Tuning a nanobody against a helical face of an AbiEii toxin

The surface this nanobody covers is built from helices, with aromatic and aliphatic side chains exposed among charged ones. It belongs to the nucleotidyltransferase AbiEii, the toxin of a type IV toxin-antitoxin system from Chryseobacterium, and the sequence used may be just one domain of that protein.

Target sequence: MKGKFYSKQHYFEEYRIKELFAKLYLAESLLNEITLSNSDGKFTVFKENFIDEFYEAEGSNVADFTQLWSWFKPTAEWNIFTGDKGLKLGKEIFEIVDKWKQDQ

Starting nanobody: QVQLQESGGGLVQAGGSLRLSCAASGRTDSIFMTAWFRQTPGKEREFVAAIVYSQDILLYADSVKGRLTISRGNAKNTVSLQMNVLKPDDTAVYYCAARVQKGVTDYQYWGQGTQVTVSS

The predicted pose of the binder on its target:
């Protein structure tokens, strides 16, 4: 079954990849807003790592979303660093990326 | 080295529609993402919608989802914002903005803005 993906479009539709990327761009925007209110060094490092991982994934034909999946788990870094402001978006991202992760 | 010009603003009755356009000139091949923002007097500028060109990834603020549609325009180097079922709360100056460098958090280029006024 898995070995029968014959198009990038089919893969993108199966895992809602365009929707995931749209939400990750919104996540970048939220992290930028939080930065404006004076964040500590741990937040800055997380943001830099998020941006690097996101843009690496966006530039790949078949991206590995494992690190993003890990960060967006309910008790993980995204919710820790964004709190209530990021809760809804974080749930939406995790729903998509967890589906991808389960099929690996 | 990128110039942006908005057009299509105006006065419209609630429930109506407008189509905004953002025309880019200069080094337009460097733009990877174009966004619309809006601002009402006394408030901070708010994100409305964006398009990322590489795969036509579309972003929308929750407040406008389902009513506004961003797309590539008919003319070269243009982006359009179709605005439907307009409400008085949509009254604002609408700005087009462009990003040319990934990893940089700010939009580097901005238009002058176009006024949208929605009357009840």

All structures and binding changes here are a computational model's predictions, not experimental observations. Residues are numbered sequentially along each chain, not by an antibody scheme. Each variant is built on and compared with the template, meaning the best design so far.

At the start, the binder's M33 in CDR1 and V52, I57 and L59 in CDR2 cover a hydrophobic patch formed by the target's F21, A22, Y25 and L26. From CDR3, R99 and K102 pair with the target's E28 and E58, and both also reach its Y55. In the framework, D62 forms a salt bridge with target K88.

The first variant, V52I in CDR2, gives a large predicted loss. Valine and isoleucine both rest against the target's Y25, so the contacts alone do not explain it. My inference is that the space beside that ring is too tight for one more carbon.

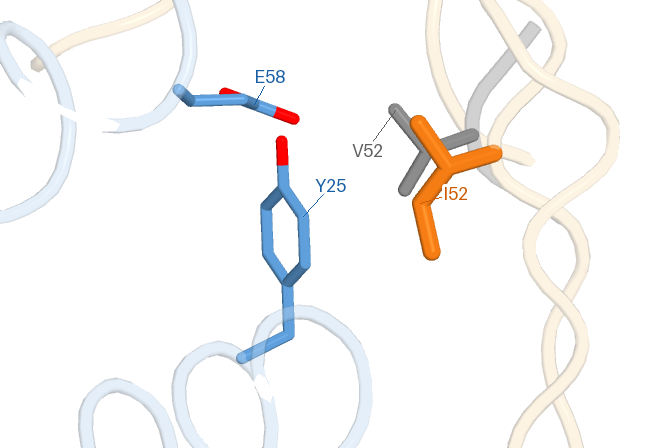
V52I near the target's Y25 and E58, with the old side chain in gray, the new one in orange and target residues in blue. Each close-up shows one of several predicted models, with close polar atoms joined by dashes; the description keeps to bonds found in a majority of the models.

With I57Y, also in CDR2, predicted affinity falls sharply. The isoleucine lies against the target's F21 and A22, whereas the tyrosine variant cannot be placed reliably on the target. A long, rigid ring may fit poorly where a compact side chain meets the helix, but there is no trustworthy structure to confirm that.

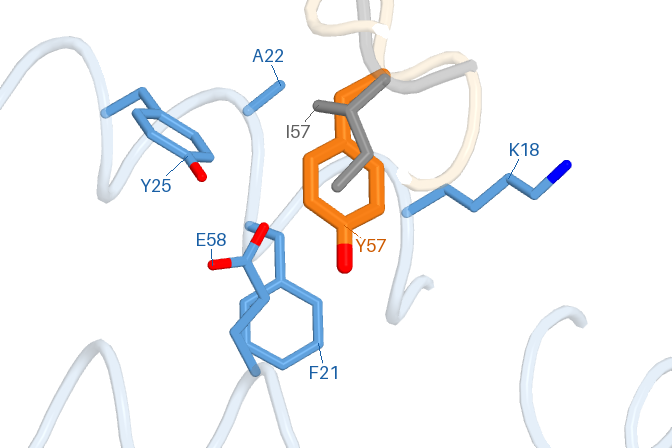
I57Y with the target's K18, F21, A22, Y25 and E58.

F32P+K102M, spanning CDR1 and CDR3, ranks lower than the template. The binder's F32 only grazes target Y25 and Y55, and proline makes no consistent contact. Methionine at 102 touches both tyrosines but gives up the lysine's salt bridge to target E58. The binder's Q55 also loses its backbone hydrogen bond to target K18. The missing charge pair is a plausible cause, though this variant cannot separate the two edits.

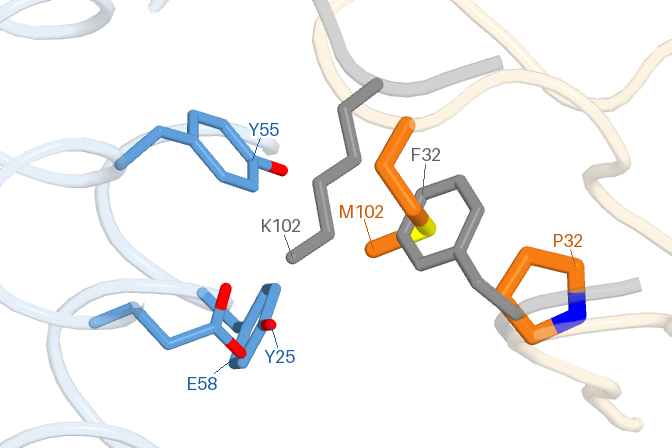
F32P+K102M with the target's Y25, Y55 and E58.

L59N in CDR2 is expected to be a much weaker binder. Leucine spans the target's A22, Y25 and L26. Asparagine keeps A22 and L26 and hydrogen-bonds to the A22 backbone, but lets go of Y25, while the binder's T105 picks up target E28. Burying an amide on a greasy patch probably costs more than the hydrogen bond returns.

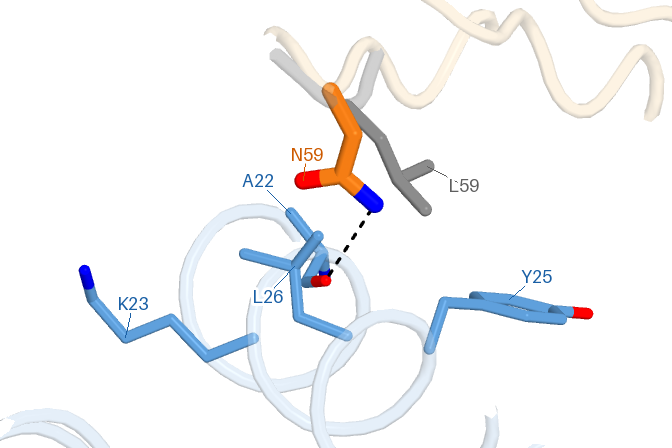
L59N with the target's A22, K23, Y25 and L26.

L59S is also a predicted loss, though a less severe one. Serine makes the same hydrogen bond to the target's A22 backbone, but of the leucine's packing partners it retains only L26. The binder's I57 now reaches target Y25, which may partly compensate. Both polar replacements suggest that this position needs hydrophobic coverage.

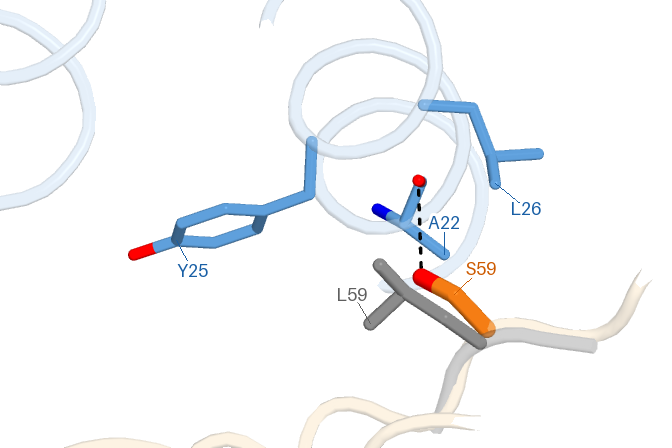
L59S with the target's A22, Y25 and L26.

Predicted affinity falls with F32Y in CDR1. Either ring only brushes the target's Y25 and Y55, but in the variant the binder's R99 loses its hydrogen bond to Y55. The added hydroxyl may be disturbing a neighbor while gaining nothing itself.

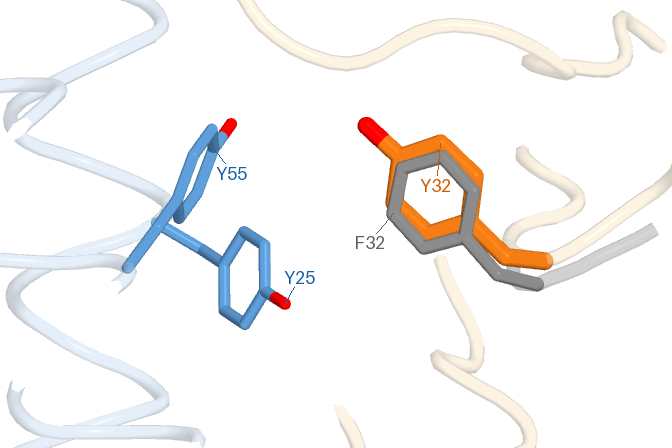
F32Y with the target's Y25 and Y55.

K102M on its own ranks far lower. The lysine lays its chain along target Y55 and pairs its charge with E58, and with methionine the binding mode becomes uncertain. This points to the charge as important, since methionine offers similar length without it. Why the same edit did less harm alongside F32P is unclear.

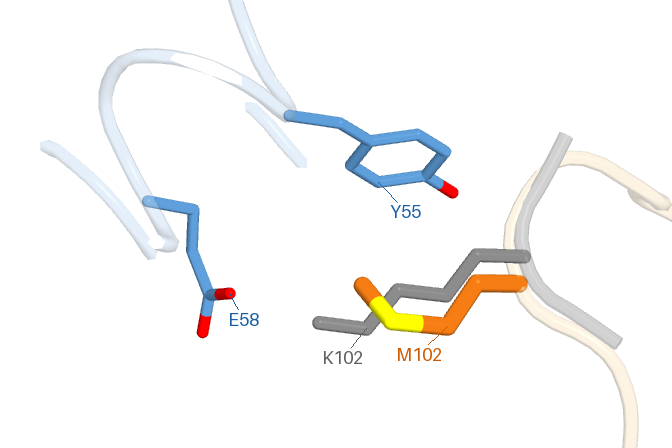
K102M with the target's Y55 and E58.

L58I in CDR2 leaves predicted affinity essentially unchanged. Both side chains have only marginal contact with target A22. Elsewhere, the binder's T105 gains a contact with target E28 and a hydrogen bond to N32, to no evident benefit. The starting design remains the template.

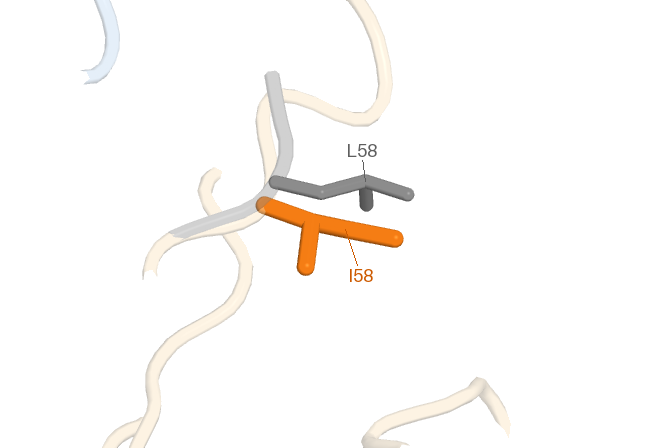
L58I, with no target residue close enough to be drawn.

T105Y in CDR3 brings a predicted gain and becomes the template. Threonine touches only the target's N32, whereas tyrosine extends across E28, S29 and N32 and hydrogen-bonds to S29. A flat ring can cover a good stretch of helix even where the residues are polar, and that broader coverage is the likely benefit.

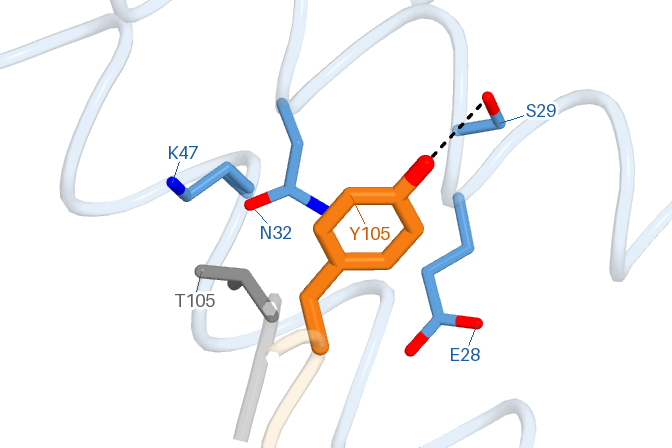
T105Y with the target's E28, S29, N32 and K47.

G103K, in the same loop, is expected to be a stronger binder and is carried forward with Y105. Glycine scarcely reaches the target's I51 and Y55. Lysine lays its methylenes against both and ends in a salt bridge with target D52, while the binder's F32 settles against Y25. The side chain seems well matched to this spot, with its nonpolar stem on nonpolar surface and its charged tip at an acid.

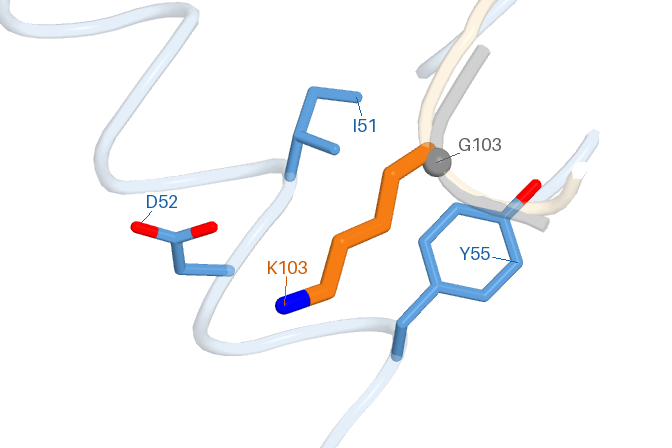
G103K with the target's I51, D52 and Y55.

L58I+L59F ranks about level with the template and is not kept. Binder position 58 stays peripheral, and phenylalanine at 59 covers the same target residues as leucine, A22, Y25 and L26. The binder's M33, however, loses its contact with Y25. A larger hydrophobe appears to be tolerated here, perhaps at a neighbor's expense.

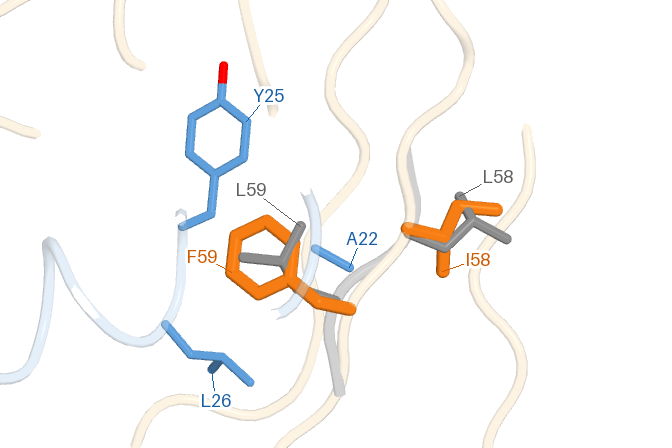
L58I+L59F with the target's A22, Y25 and L26.

For K102I+Y105Q, both in CDR3, the predicted loss is large. Isoleucine keeps the contact with target Y55 but cannot form the E58 salt bridge. Glutamine touches the target's E28, N32 and I51 but gives up S29, and the binder's F32 comes away from Y25. Either edit could be responsible, although the result agrees with the other variants that remove the charge at 102.

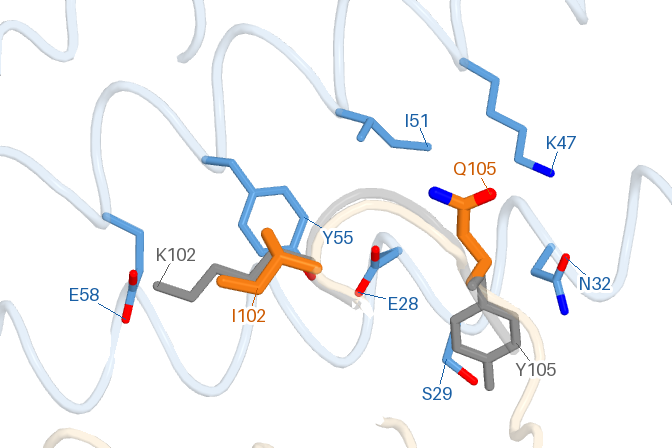
K102I+Y105Q with the target's E28, S29, N32, K47, I51, Y55 and E58.

Predicted affinity rises with Q55M+L59I in CDR2, and both edits join the template. The binder's Q55 touches target F12 and makes a backbone hydrogen bond to K18. Methionine keeps these and also reaches F21 and E58, as might suit a flexible, nonpolar chain beside aromatic rings. Isoleucine at 59 meets the same A22, Y25 and L26 as leucine. This comparison alone cannot divide the credit.

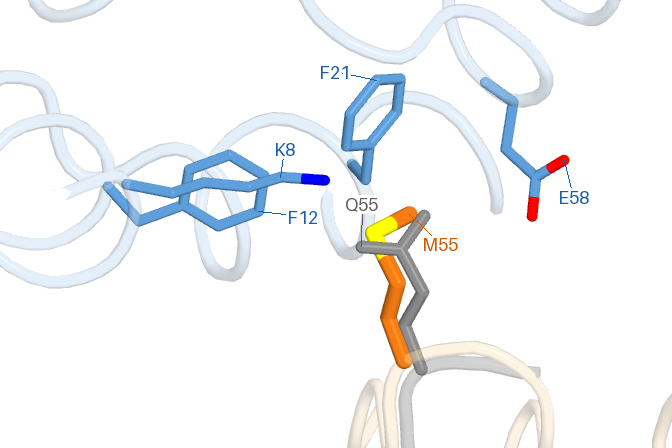
Q55M with the target's K8, F12, F21 and E58.

The reversion I59L ranks lower, so isoleucine does contribute, at least alongside M55. Position 59 still touches the target's A22, Y25 and L26, but the binder's M55 loses its contact with E58. Isoleucine branches closer to the backbone than leucine, which may seat the loop a little better.

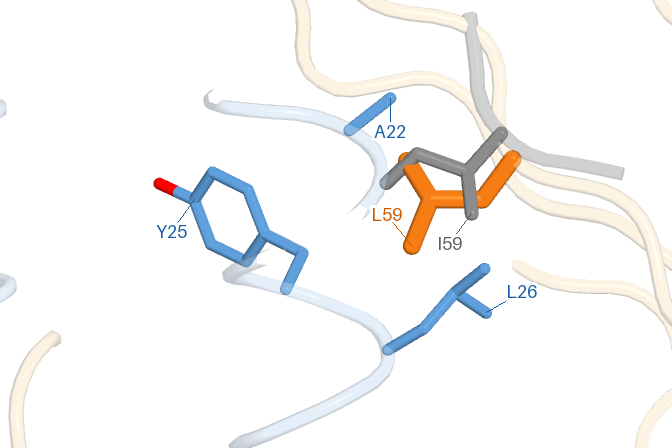
I59L with the target's A22, Y25 and L26.

S54R in CDR2 makes no appreciable difference to predicted affinity, and serine stays. The serine already hydrogen-bonds to target E58. Arginine forms a salt bridge with that residue, hydrogen-bonds to its backbone and touches target G59. The richer contacts may be offset by the cost of ordering a long side chain, and E58 already has the binder's K102 as a partner.

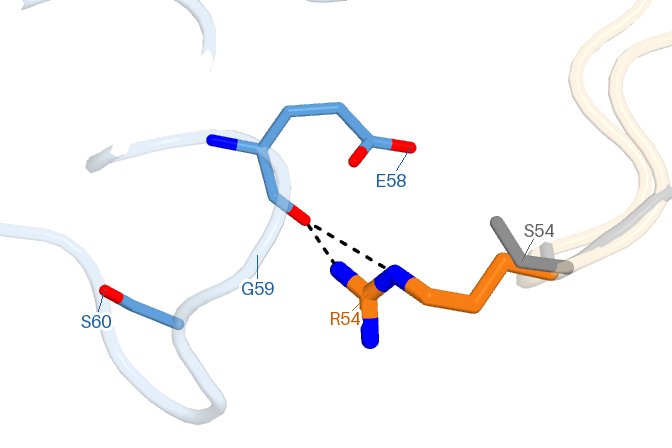
S54R with the target's E58, G59 and S60.

R99W in CDR3 is expected to be a far weaker binder. Arginine makes a salt bridge with target E28 and a hydrogen bond to Y55, and the tryptophan variant has no dependable modelled placement. An indole cannot supply the charge, and its bulk may be a further problem.

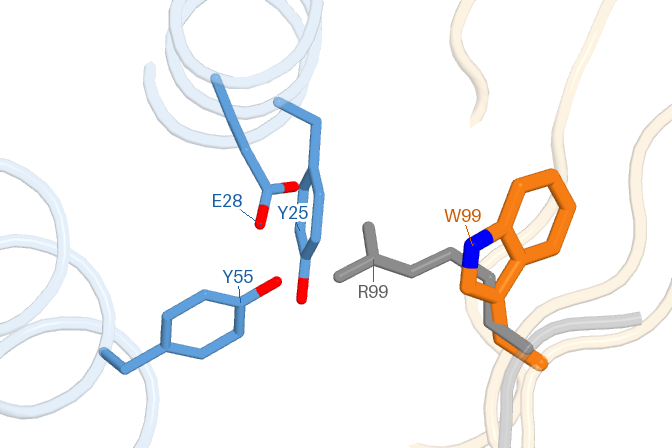
R99W laid onto the earlier design's pose, with the target's Y25, E28 and Y55.

Y105F ranks about the same as the template, which keeps its tyrosine. Phenylalanine still covers the target's E28, S29 and N32 but lacks the hydrogen bond to S29. The earlier gain at this position therefore seems to come from the ring, with the hydroxyl adding little.

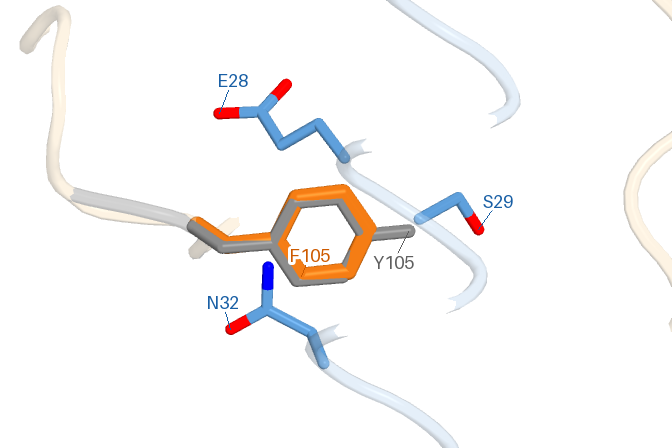
Y105F with the target's E28, S29 and N32.

With R99T, predicted affinity falls steeply. Threonine holds no stable contact with the target, so the arginine's links to E28 and Y55 are gone. The rest of CDR3 adjusts, with V104 meeting target Y25 and E28 and K102 gaining a backbone hydrogen bond to Y55. Meanwhile K103 loses target I51 and D52, and the binder's M55 loses E58. Since a small replacement fares badly as well as a bulky one, I infer that arginine's charge and reach matter, and that it helps hold the loop in place.

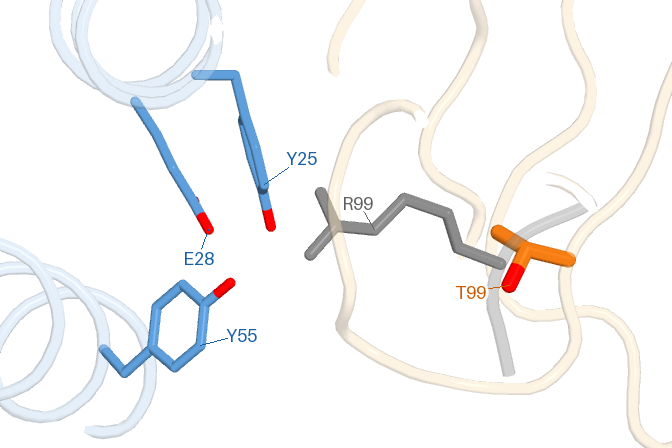
R99T with the target's Y25, E28 and Y55.

M55L in CDR2 is neither a predicted gain nor a loss, and methionine is retained. Leucine keeps the contacts with target F12 and F21 and the backbone hydrogen bond to K18, giving up only E58. Either hydrophobe seems adequate, and touching E58 from here appears dispensable.

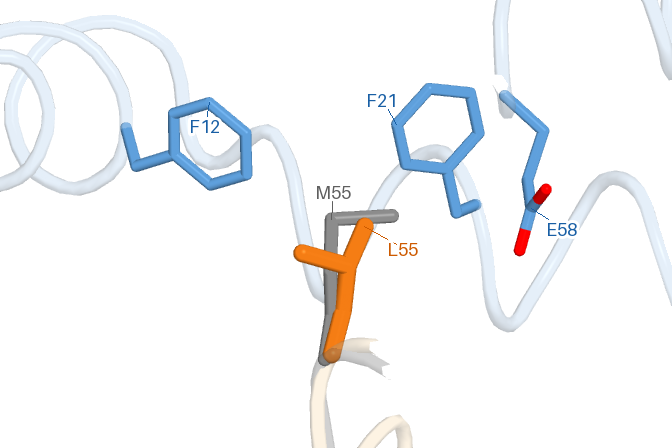
M55L with the target's F12, F21 and E58.

The best design overall carries Q55M+L59I+G103K+T105Y. It ranks far higher than the starting nanobody, and its interface is predicted with confidence.

Final nanobody: QVQLQESGGGLVQAGGSLRLSCAASGRTDSIFMTAWFRQTPGKEREFVAAIVYSMDILIYADSVKGRLTISRGNAKNTVSLQMNVLKPDDTAVYYCAARVQKKVYDYQYWGQGTQVTVSS

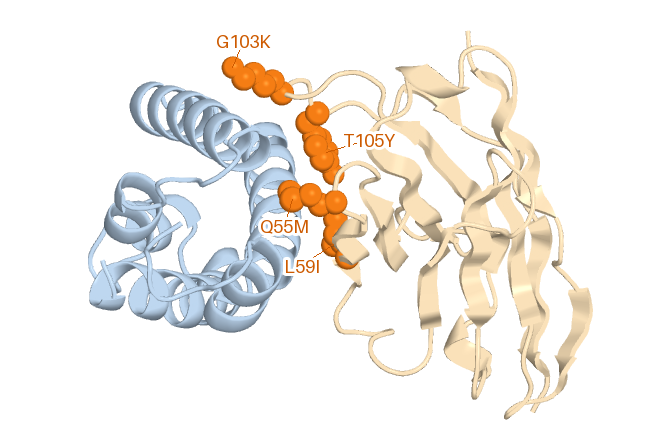
The whole final complex, with the target in pale blue, the binder in pale orange and the side chains that differ from the start as orange spheres.

On the target's hydrophobic patch, the predictions favor closely fitted nonpolar side chains. The binder's M33 and V52 sit against Y25, and I57 against F21 and A22. Isoleucine is preferred to leucine at binder position 59, over A22, Y25 and L26, while either methionine or leucine serves at 55, beside F12 and F21.

For the target's acidic residues, they favor long, positively charged side chains from CDR3: R99 for E28, K102 for E58 and K103 for D52, all of which also engage target Y55. Binder position 105 does best with an aromatic ring across E28, S29 and N32, with or without a hydroxyl. The framework's D62 keeps its salt bridge to target K88, and its K65 lies near the like-charged target K23, but neither was varied.

The changes to avoid, on these predictions, are extra bulk at binder positions 52 and 57, polar residues at 59, tyrosine at 32, and loss of the charge at 99 or 102. An added hydrogen bond or salt bridge does not by itself signal improvement, and the variants with predicted gains all extend side-chain coverage of the target while leaving the existing charge pairs intact.